User: The target is bacterial endoribonuclease YbeY: MITVKKLAKTPLPAIPLQPIAEAVFGSNYELSLVICGDKLSRQLNRAWRGKDRPANVLSFPLDKTMGEIFINARRIKSEAKKLNQTARARYLHLFIHGLLHLKGLDHGSRMDKQEQQLLAKWSNEKYHYRTRYRDGGDSRSRR

The starting minibinder is: SDDVSDVKTDEAILANILRRLSAFERGEKVIPVYASDGPPSVITLEDAEAYYEIVMRRLAEYAK

Predicted complex (target, then binder):
């Protein structure tokens, strides 16, 4: 089950949060996702990591069945622009990155491999997800 | 600015702290925090209790 709380004015595109979380953890995981801005992200990063700057994603495993992720919508937009990515692609990447941290993975080749596998599966979902459920509908980018 | 009010910010921080305190009550000994830009940091019970006091004091100040 995923609970989402939006505490930032910056809009974010939709990504399939529940299906992705279920692919990583199965159905018996409780995820709290908070969409925030620079202020909340900086305060948490300073308090818990000693870094007085905003983060793009902070991941807080709580136990084997519970975790919390803070994603900074302002950083998503600025990083997407810098990387020549859509905001959706950057949001998807940071969400997957955060989930893998909740699973206990650290930065390294194993995390990179799982991250790329999940990105490959879910990066085309905005077209395939909408088109698969709306074939013959309003999926103009496919036609 | 993209930020919500100071009260809403501290309420979200408090919820994060309370989740950590509850995990310690369930017997978790170490609770890491991960970011994309470095190694994880470890959160102790003492860290969570100290931050709880700071945030609760700020929330009480808003109520005056």
């Amino acid at each position: 089950m995923i609970t989402v709380k939006k505490l930032a004015k910056t809009p974010l595109p939709a990504i399939p949060l529940q299906p992705i979380a279920e692919a990583v953890f199965g159905s018996n995981y409780e995820l709290s996702l908070v969409i925030c801005g620079d202020k909340l992200s900086r305060q948490l990063n300073r308090a818990w990591r000693g870094k007085d700057r905003p983060a793009n994603v902070l991941s807080f495993p709580l136990d084997k069945t519970m975790g919390e992720i803070f994603i900074n919508a302002r950083r998503i937009k600025s990083e997407a622009k810098k990387l020549n990515q859509t905001a959706r692609a950057r949001y998807l990447h940071l969400f997957i990155h955060g989930l893998l941290h909740l699973k206990g993975l650290d930065h390294g080749s194993r995390m990179d491999k799982q991250e790329q596998q999940l990105l490959a599966k879910w990066s085309n979902e905005k077209y395939h997800y909408r088109t698969r459920y709306r074939d013959g509908g309003d999926s103009r980018s496919r036609r | 600015s993209d930020d919500v009010s100071d009260v809403k910010t501290d309420e979200a921080i408090l919820a994060n702290i309370l989740r950590r305190l509850s995990a310690f009550e369930r017997g978790e000994k170490v609770i890491p925090v991960y970011a994309s830009d470095g190694p994880p940091s470890v959160i102790t019970l003492e860290d969570a209790e100290a931050y709880y006091e700071i945030v609760m004091r700020r929330l009480a100040e808003y109520a005056k």

Model: The structures and changes in binding described here are all predictions, not measurements.

User: What do R19->L and E28->Q do to the binder?

Model: Together they are predicted to boost binding, making this mutant the incumbent. In the first helix, L19 gives up arginine's salt bridge to target E68 but still lies against E68 and L62. In the following loop, E28 sits near the target's like-charged D63, whereas neutral Q28 hydrogen-bonds to the L62 backbone. Relieving that repulsion plausibly helps, though neither substitution is tested alone.

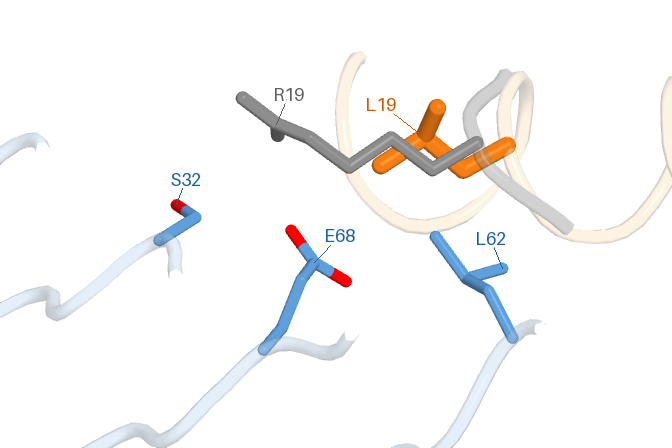
R19->L beside target S32, L62 and E68, with the old side chain gray, the new one orange and target residues blue. These views use one predicted model apiece and draw its polar contacts as dashes; the discussion ignores those that don't recur across predictions.

User: What about S1->K with V33->W?

Model: This mutant is a far poorer predicted binder. Residue 1 only grazes the target either way. On the first strand, W33 keeps valine's contacts with target W48, R49 and F60 and adds L58, but binder A35 and S41 lose R49. The bulky indole may displace its neighbors.

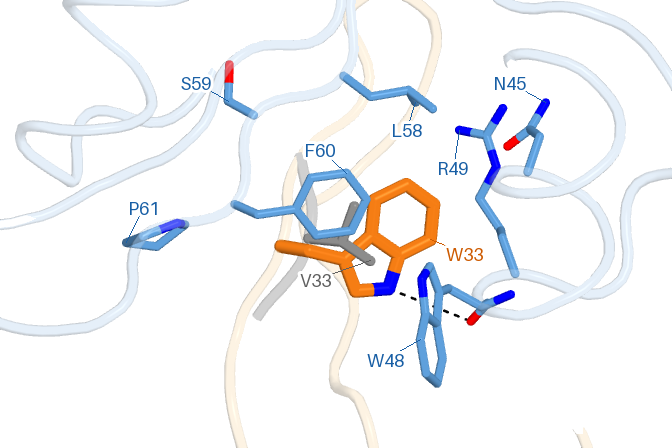
V33->W among target W48, R49, L58 and F60.

User: And D3->L with I43->Y?

Model: Predicted binding falls sharply. L3 loses aspartate's contact with target K39, including a hydrogen bond to its backbone. On the second strand, Y43 keeps target W48 but not F60. The lost polar anchor or the larger ring could be responsible.

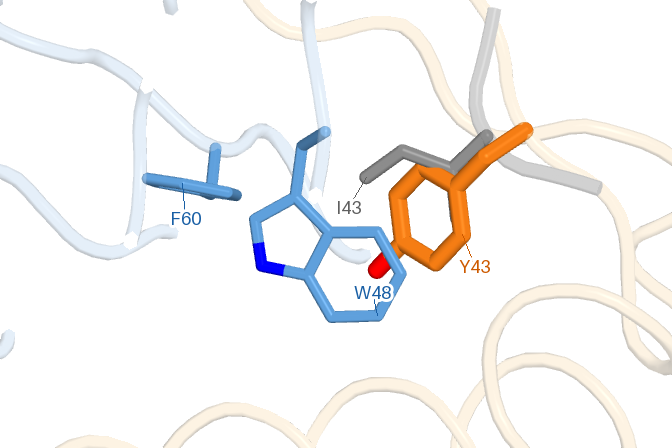
I43->Y near target W48 and F60.

User: How does T9->V with P32->K fare?

Model: Predicted binding is essentially unchanged, so the incumbent stays. Valine, shaped much like threonine, preserves the first helix's contact with target L40. K32 only skims target P61, where proline rests against it.

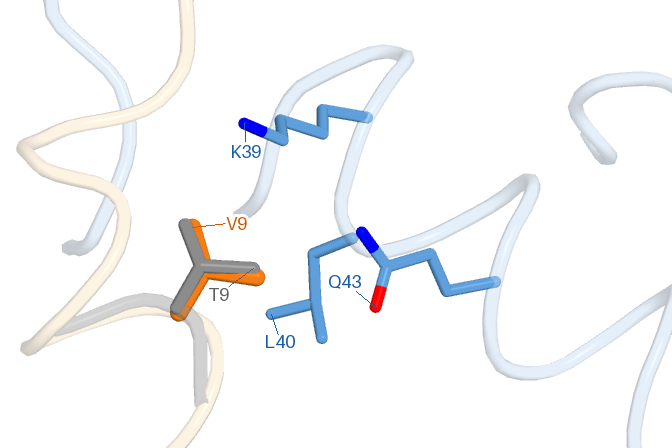
T9->V beside target K39, L40 and Q43.

User: What if I13->Y is paired with P32->I?

Model: The pair is predicted to diminish binding. Y13 retains the first helix's contacts with target L40, Q43 and L44 and reaches A47, while I32 loosens contact with P61. Binder L19 and I43 lose target E68 and F60, respectively, so the tyrosine may shift the fit.

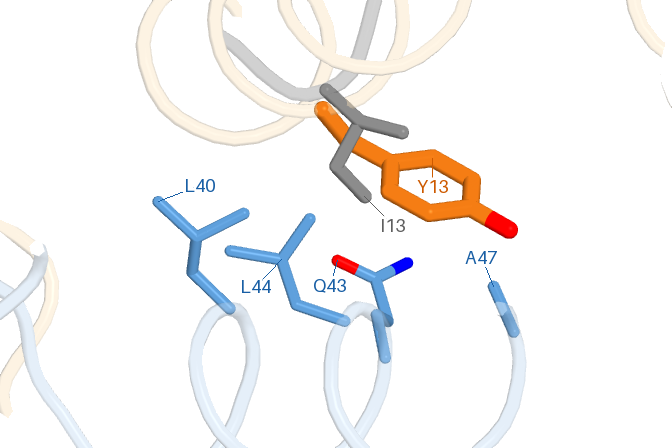
I13->Y against target L40, Q43, L44 and A47.

User: And R20->L with P32->K?

Model: This is a better predicted binder and becomes the incumbent. In the first helix, R20 contacts target F60 and forms a salt bridge with E68; L20 instead settles against W48, a suitable partner for a nonpolar side chain. K32 again only skims target P61. Since it brought no gain alongside V9, leucine is the likelier contributor.

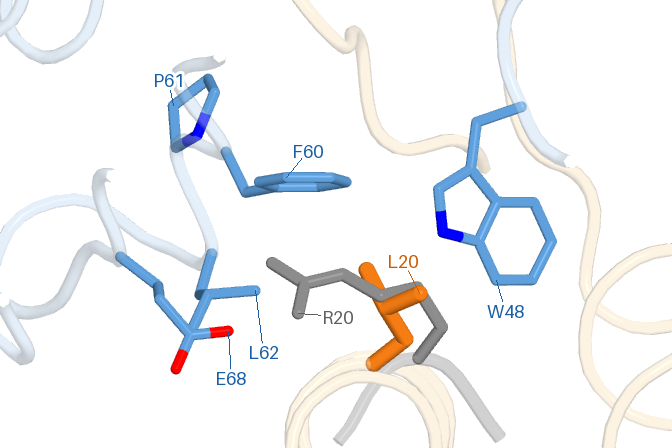
R20->L near target W48, F60, L62 and E68.

User: What happens with L20->Y and R26->K?

Model: They are predicted to diminish binding. Y20 adds target F60 and L62 to leucine's W48 contact, but K26, at the helix's end, loses arginine's salt bridge to target D63. That loss may outweigh the extra packing, or tyrosine may be too large.

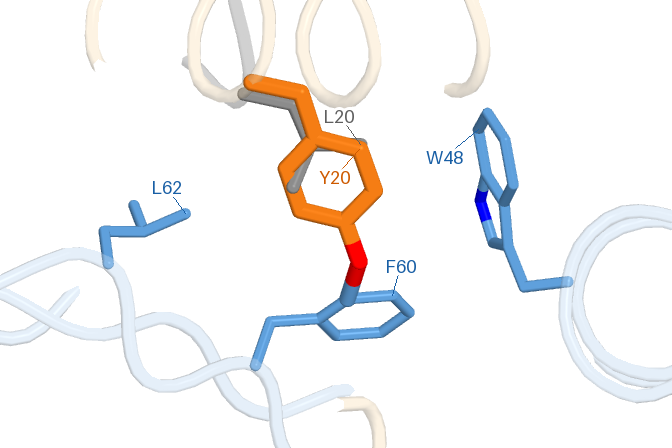
L20->Y beside target W48, F60 and L62.

User: How about S5->Y and N16->L?

Model: The result is a poorer predicted binder. Loop residue 5 hardly reaches target K39 in either form. In the first helix, L16 still meets target F60 and F70 but cannot make asparagine's hydrogen bonds to W48 and E68, a likely cost.

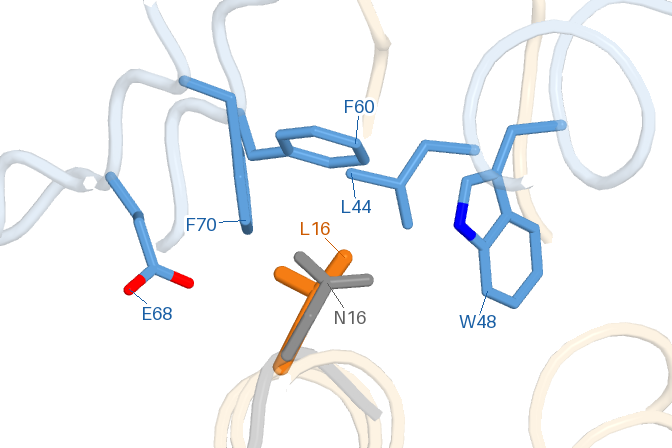
N16->L among target W48, F60, E68 and F70.

User: What do T9->I and A48->E do?

Model: They are predicted to diminish binding greatly. I9 contacts target K39 and L40, as threonine does. On the second helix, A48 brushes target W48, while E48 has no lasting contact. Extra bulk at 9 or charge at 48 might matter, but the contacts don't explain so large a drop.

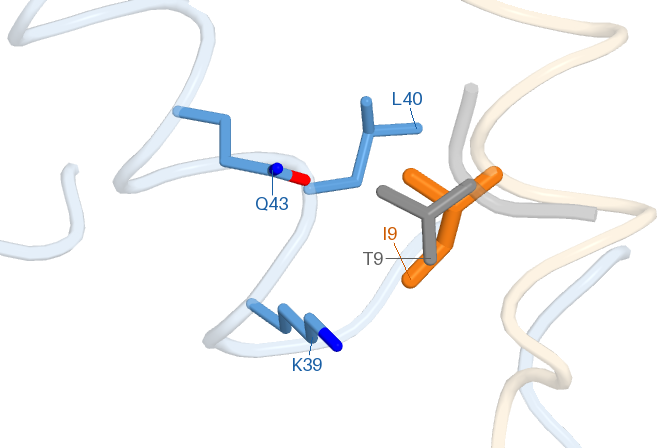
T9->I near target K39, L40 and Q43.

User: And I43->F with R58->G?

Model: Predicted binding declines. F43 meets target W48 and F60, as isoleucine does, and G58 loses only a glancing contact with target Q43. Glycine may destabilize the second helix, or the ring may fit poorly; the contacts don't settle it.

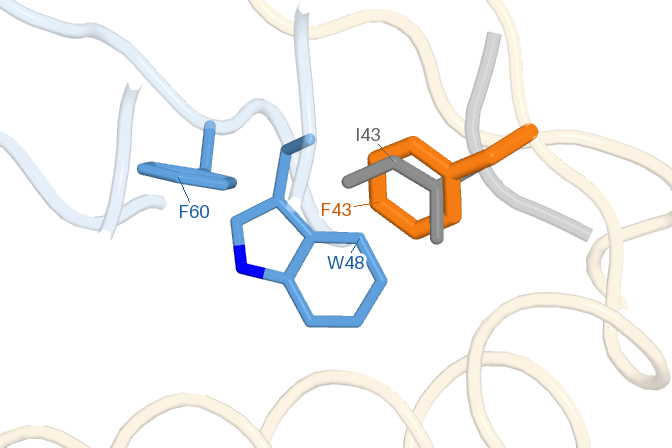
I43->F against target W48 and F60.

User: What about L19->F with D47->E?

Model: Predicted binding holds level. F19 adds target S32 and M66 to leucine's L62 and E68 contacts, without evident benefit. Residue 47, on the second helix, stays at the fringe of target W48.

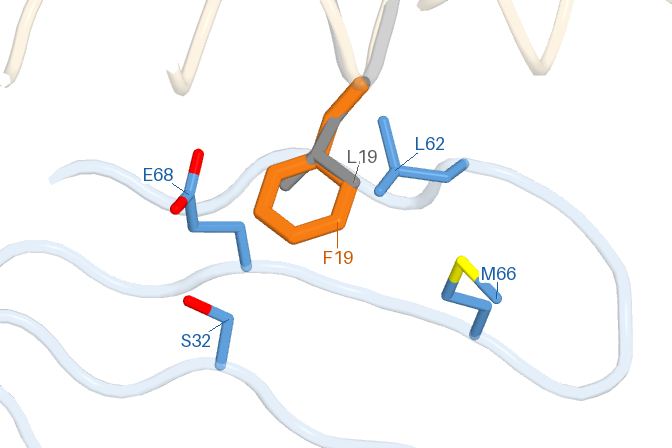
L19->F among target S32, L62, M66 and E68.

User: And Q28->R with I31->V?

Model: This is a comparable predicted binder. R28 trades glutamine's packing against target L62 and D63 for a hydrogen bond to the L62 backbone, with no salt bridge to D63. Strand residue 31 remains peripheral.

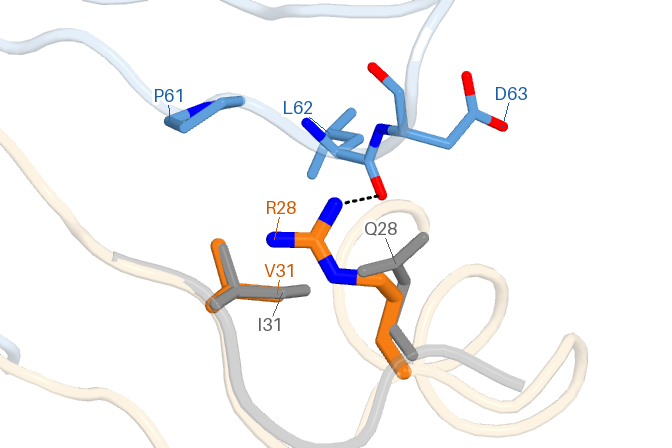
Q28->R and I31->V near target P61, L62 and D63.

User: What if I31->V accompanies D47->E?

Model: Predicted binding scarcely moves. Both substitutions are conservative and marginal to the interface: before and after, 31 skims target P61 and L62, and 47 skims W48.

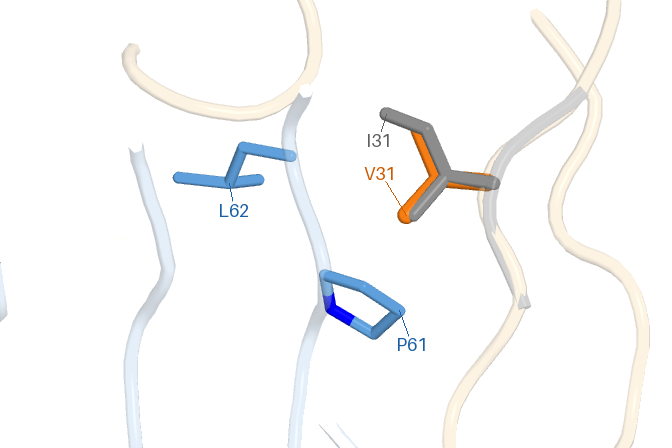
I31->V beside target P61 and L62.

User: How do Y34->F and I43->A fare?

Model: They leave predicted binding about the same. F34 keeps the strand's backbone hydrogen bond to target S59 and its contacts with P61 and H101, so the hydroxyl seems dispensable. A43 loses target F60, but binder L20 now reaches it, perhaps compensating.

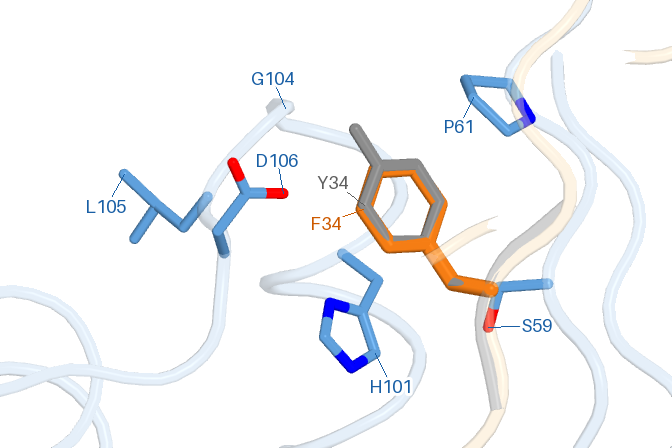
Y34->F near target S59, P61 and H101.

User: And T9->V with S41->G?

Model: No appreciable change in binding is predicted. V9 keeps target K39 and L40. G41 weakens the second strand's contact with target R49, and binder D37 loses its salt bridge there, though P39 gains a backbone hydrogen bond to R49.

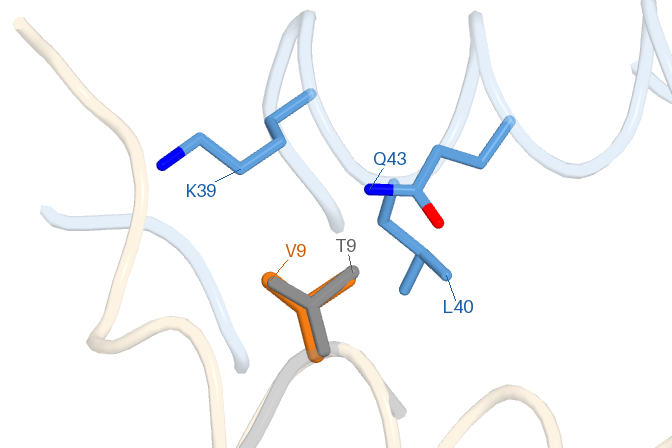
T9->V alongside target K39, L40 and Q43.

User: What about V33->A with I43->L?

Model: The mutant is a similar predicted binder. A33 loses target W48 but keeps R49 and F60, while L43 loses F60 but keeps W48. Both aromatics stay in contact with the binder, which may explain the tolerance.

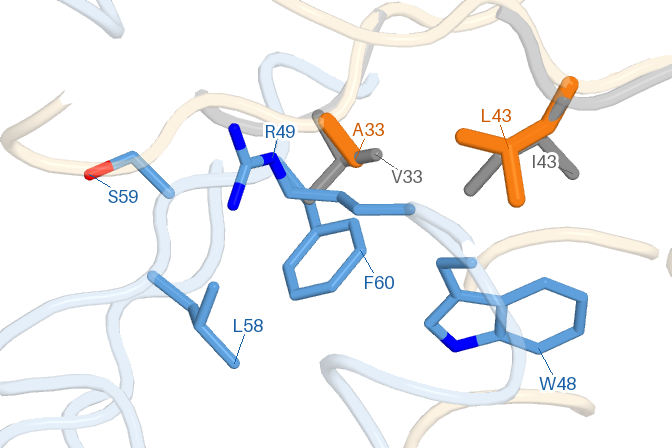
V33->A and I43->L near target W48, R49 and F60.

User: What do D2->A and D37->E do?

Model: Predicted binding stays about level. A2 abandons aspartate's hydrogen bonds to target K9 and T10, and E37 loses the loop's salt bridges to target R49 and R53. Binder Y34 and S36 gain hydrogen bonds to target D106 and H97, respectively, but whether these compensate is unclear.

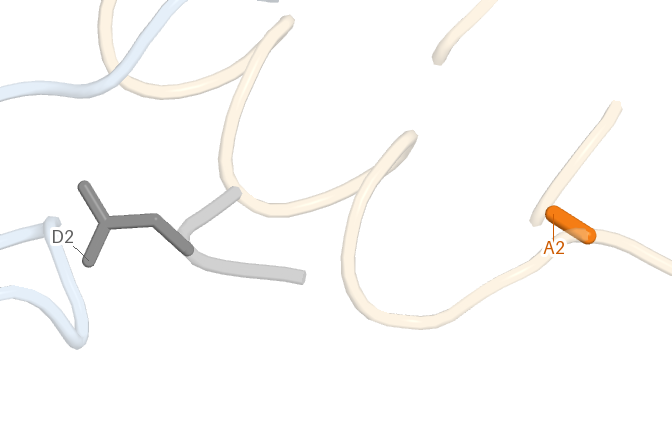
D2->A, with the old binder laid onto the new pose and no target residue close enough to draw.

User: And L19->F with I31->M?

Model: The pair is neutral for predicted binding. F19 again adds target S32 and M66, and M31 reaches target L62 more fully than isoleucine, while binder A23 loses it. The incumbent stays.

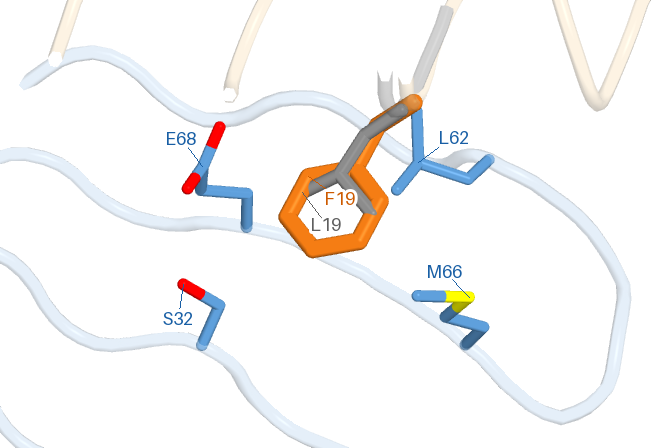
L19->F beside target S32, L62, M66 and E68.

User: Which design is best overall?

Model: The incumbent, carrying R19->L, R20->L, E28->Q and P32->K, is a far better predicted binder than the start: SDDVSDVKTDEAILANILLLLSAFERGQKVIKVYASDGPPSVITLEDAEAYYEIVMRRLAEYAK

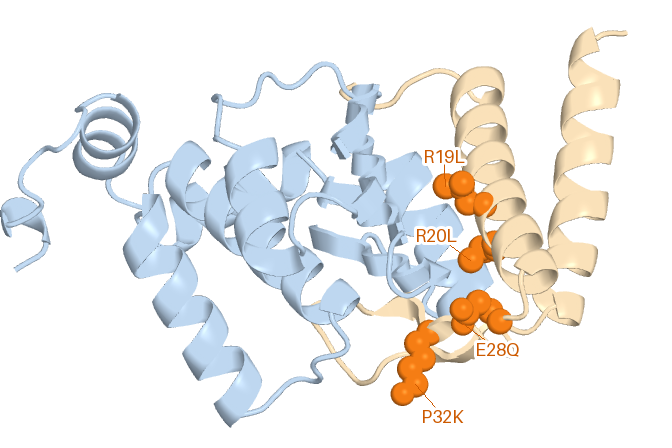
The final complex, with the target pale blue, the binder pale orange and side chains differing from the start as orange spheres.

User: What does this target want from a binder?

Model: The predictions favor a largely nonpolar first helix: threonine or valine at 9 against target L40, isoleucine at 13 against L40 and L44, leucine or phenylalanine at 19 against L62, and leucine at 20 against W48. They favor small or medium aliphatic residues at strand positions 33 and 43, facing target W48 and F60, and an aromatic at 34, whose backbone pairs with target S59.

Polar contacts that appear worth keeping are binder D3 with target K39, N16 with W48 and E68, and R26 with D63. Binder D2 and D37 seem more negotiable, and position 28 suits glutamine or arginine.

The predictions argue against an acid beside target D63 and large aromatics at binder 13, 20, 33 or 43, and counsel caution with I9, E48 and G58. These are inferences from paired substitutions, but they show that added contacts alone need not boost predicted binding.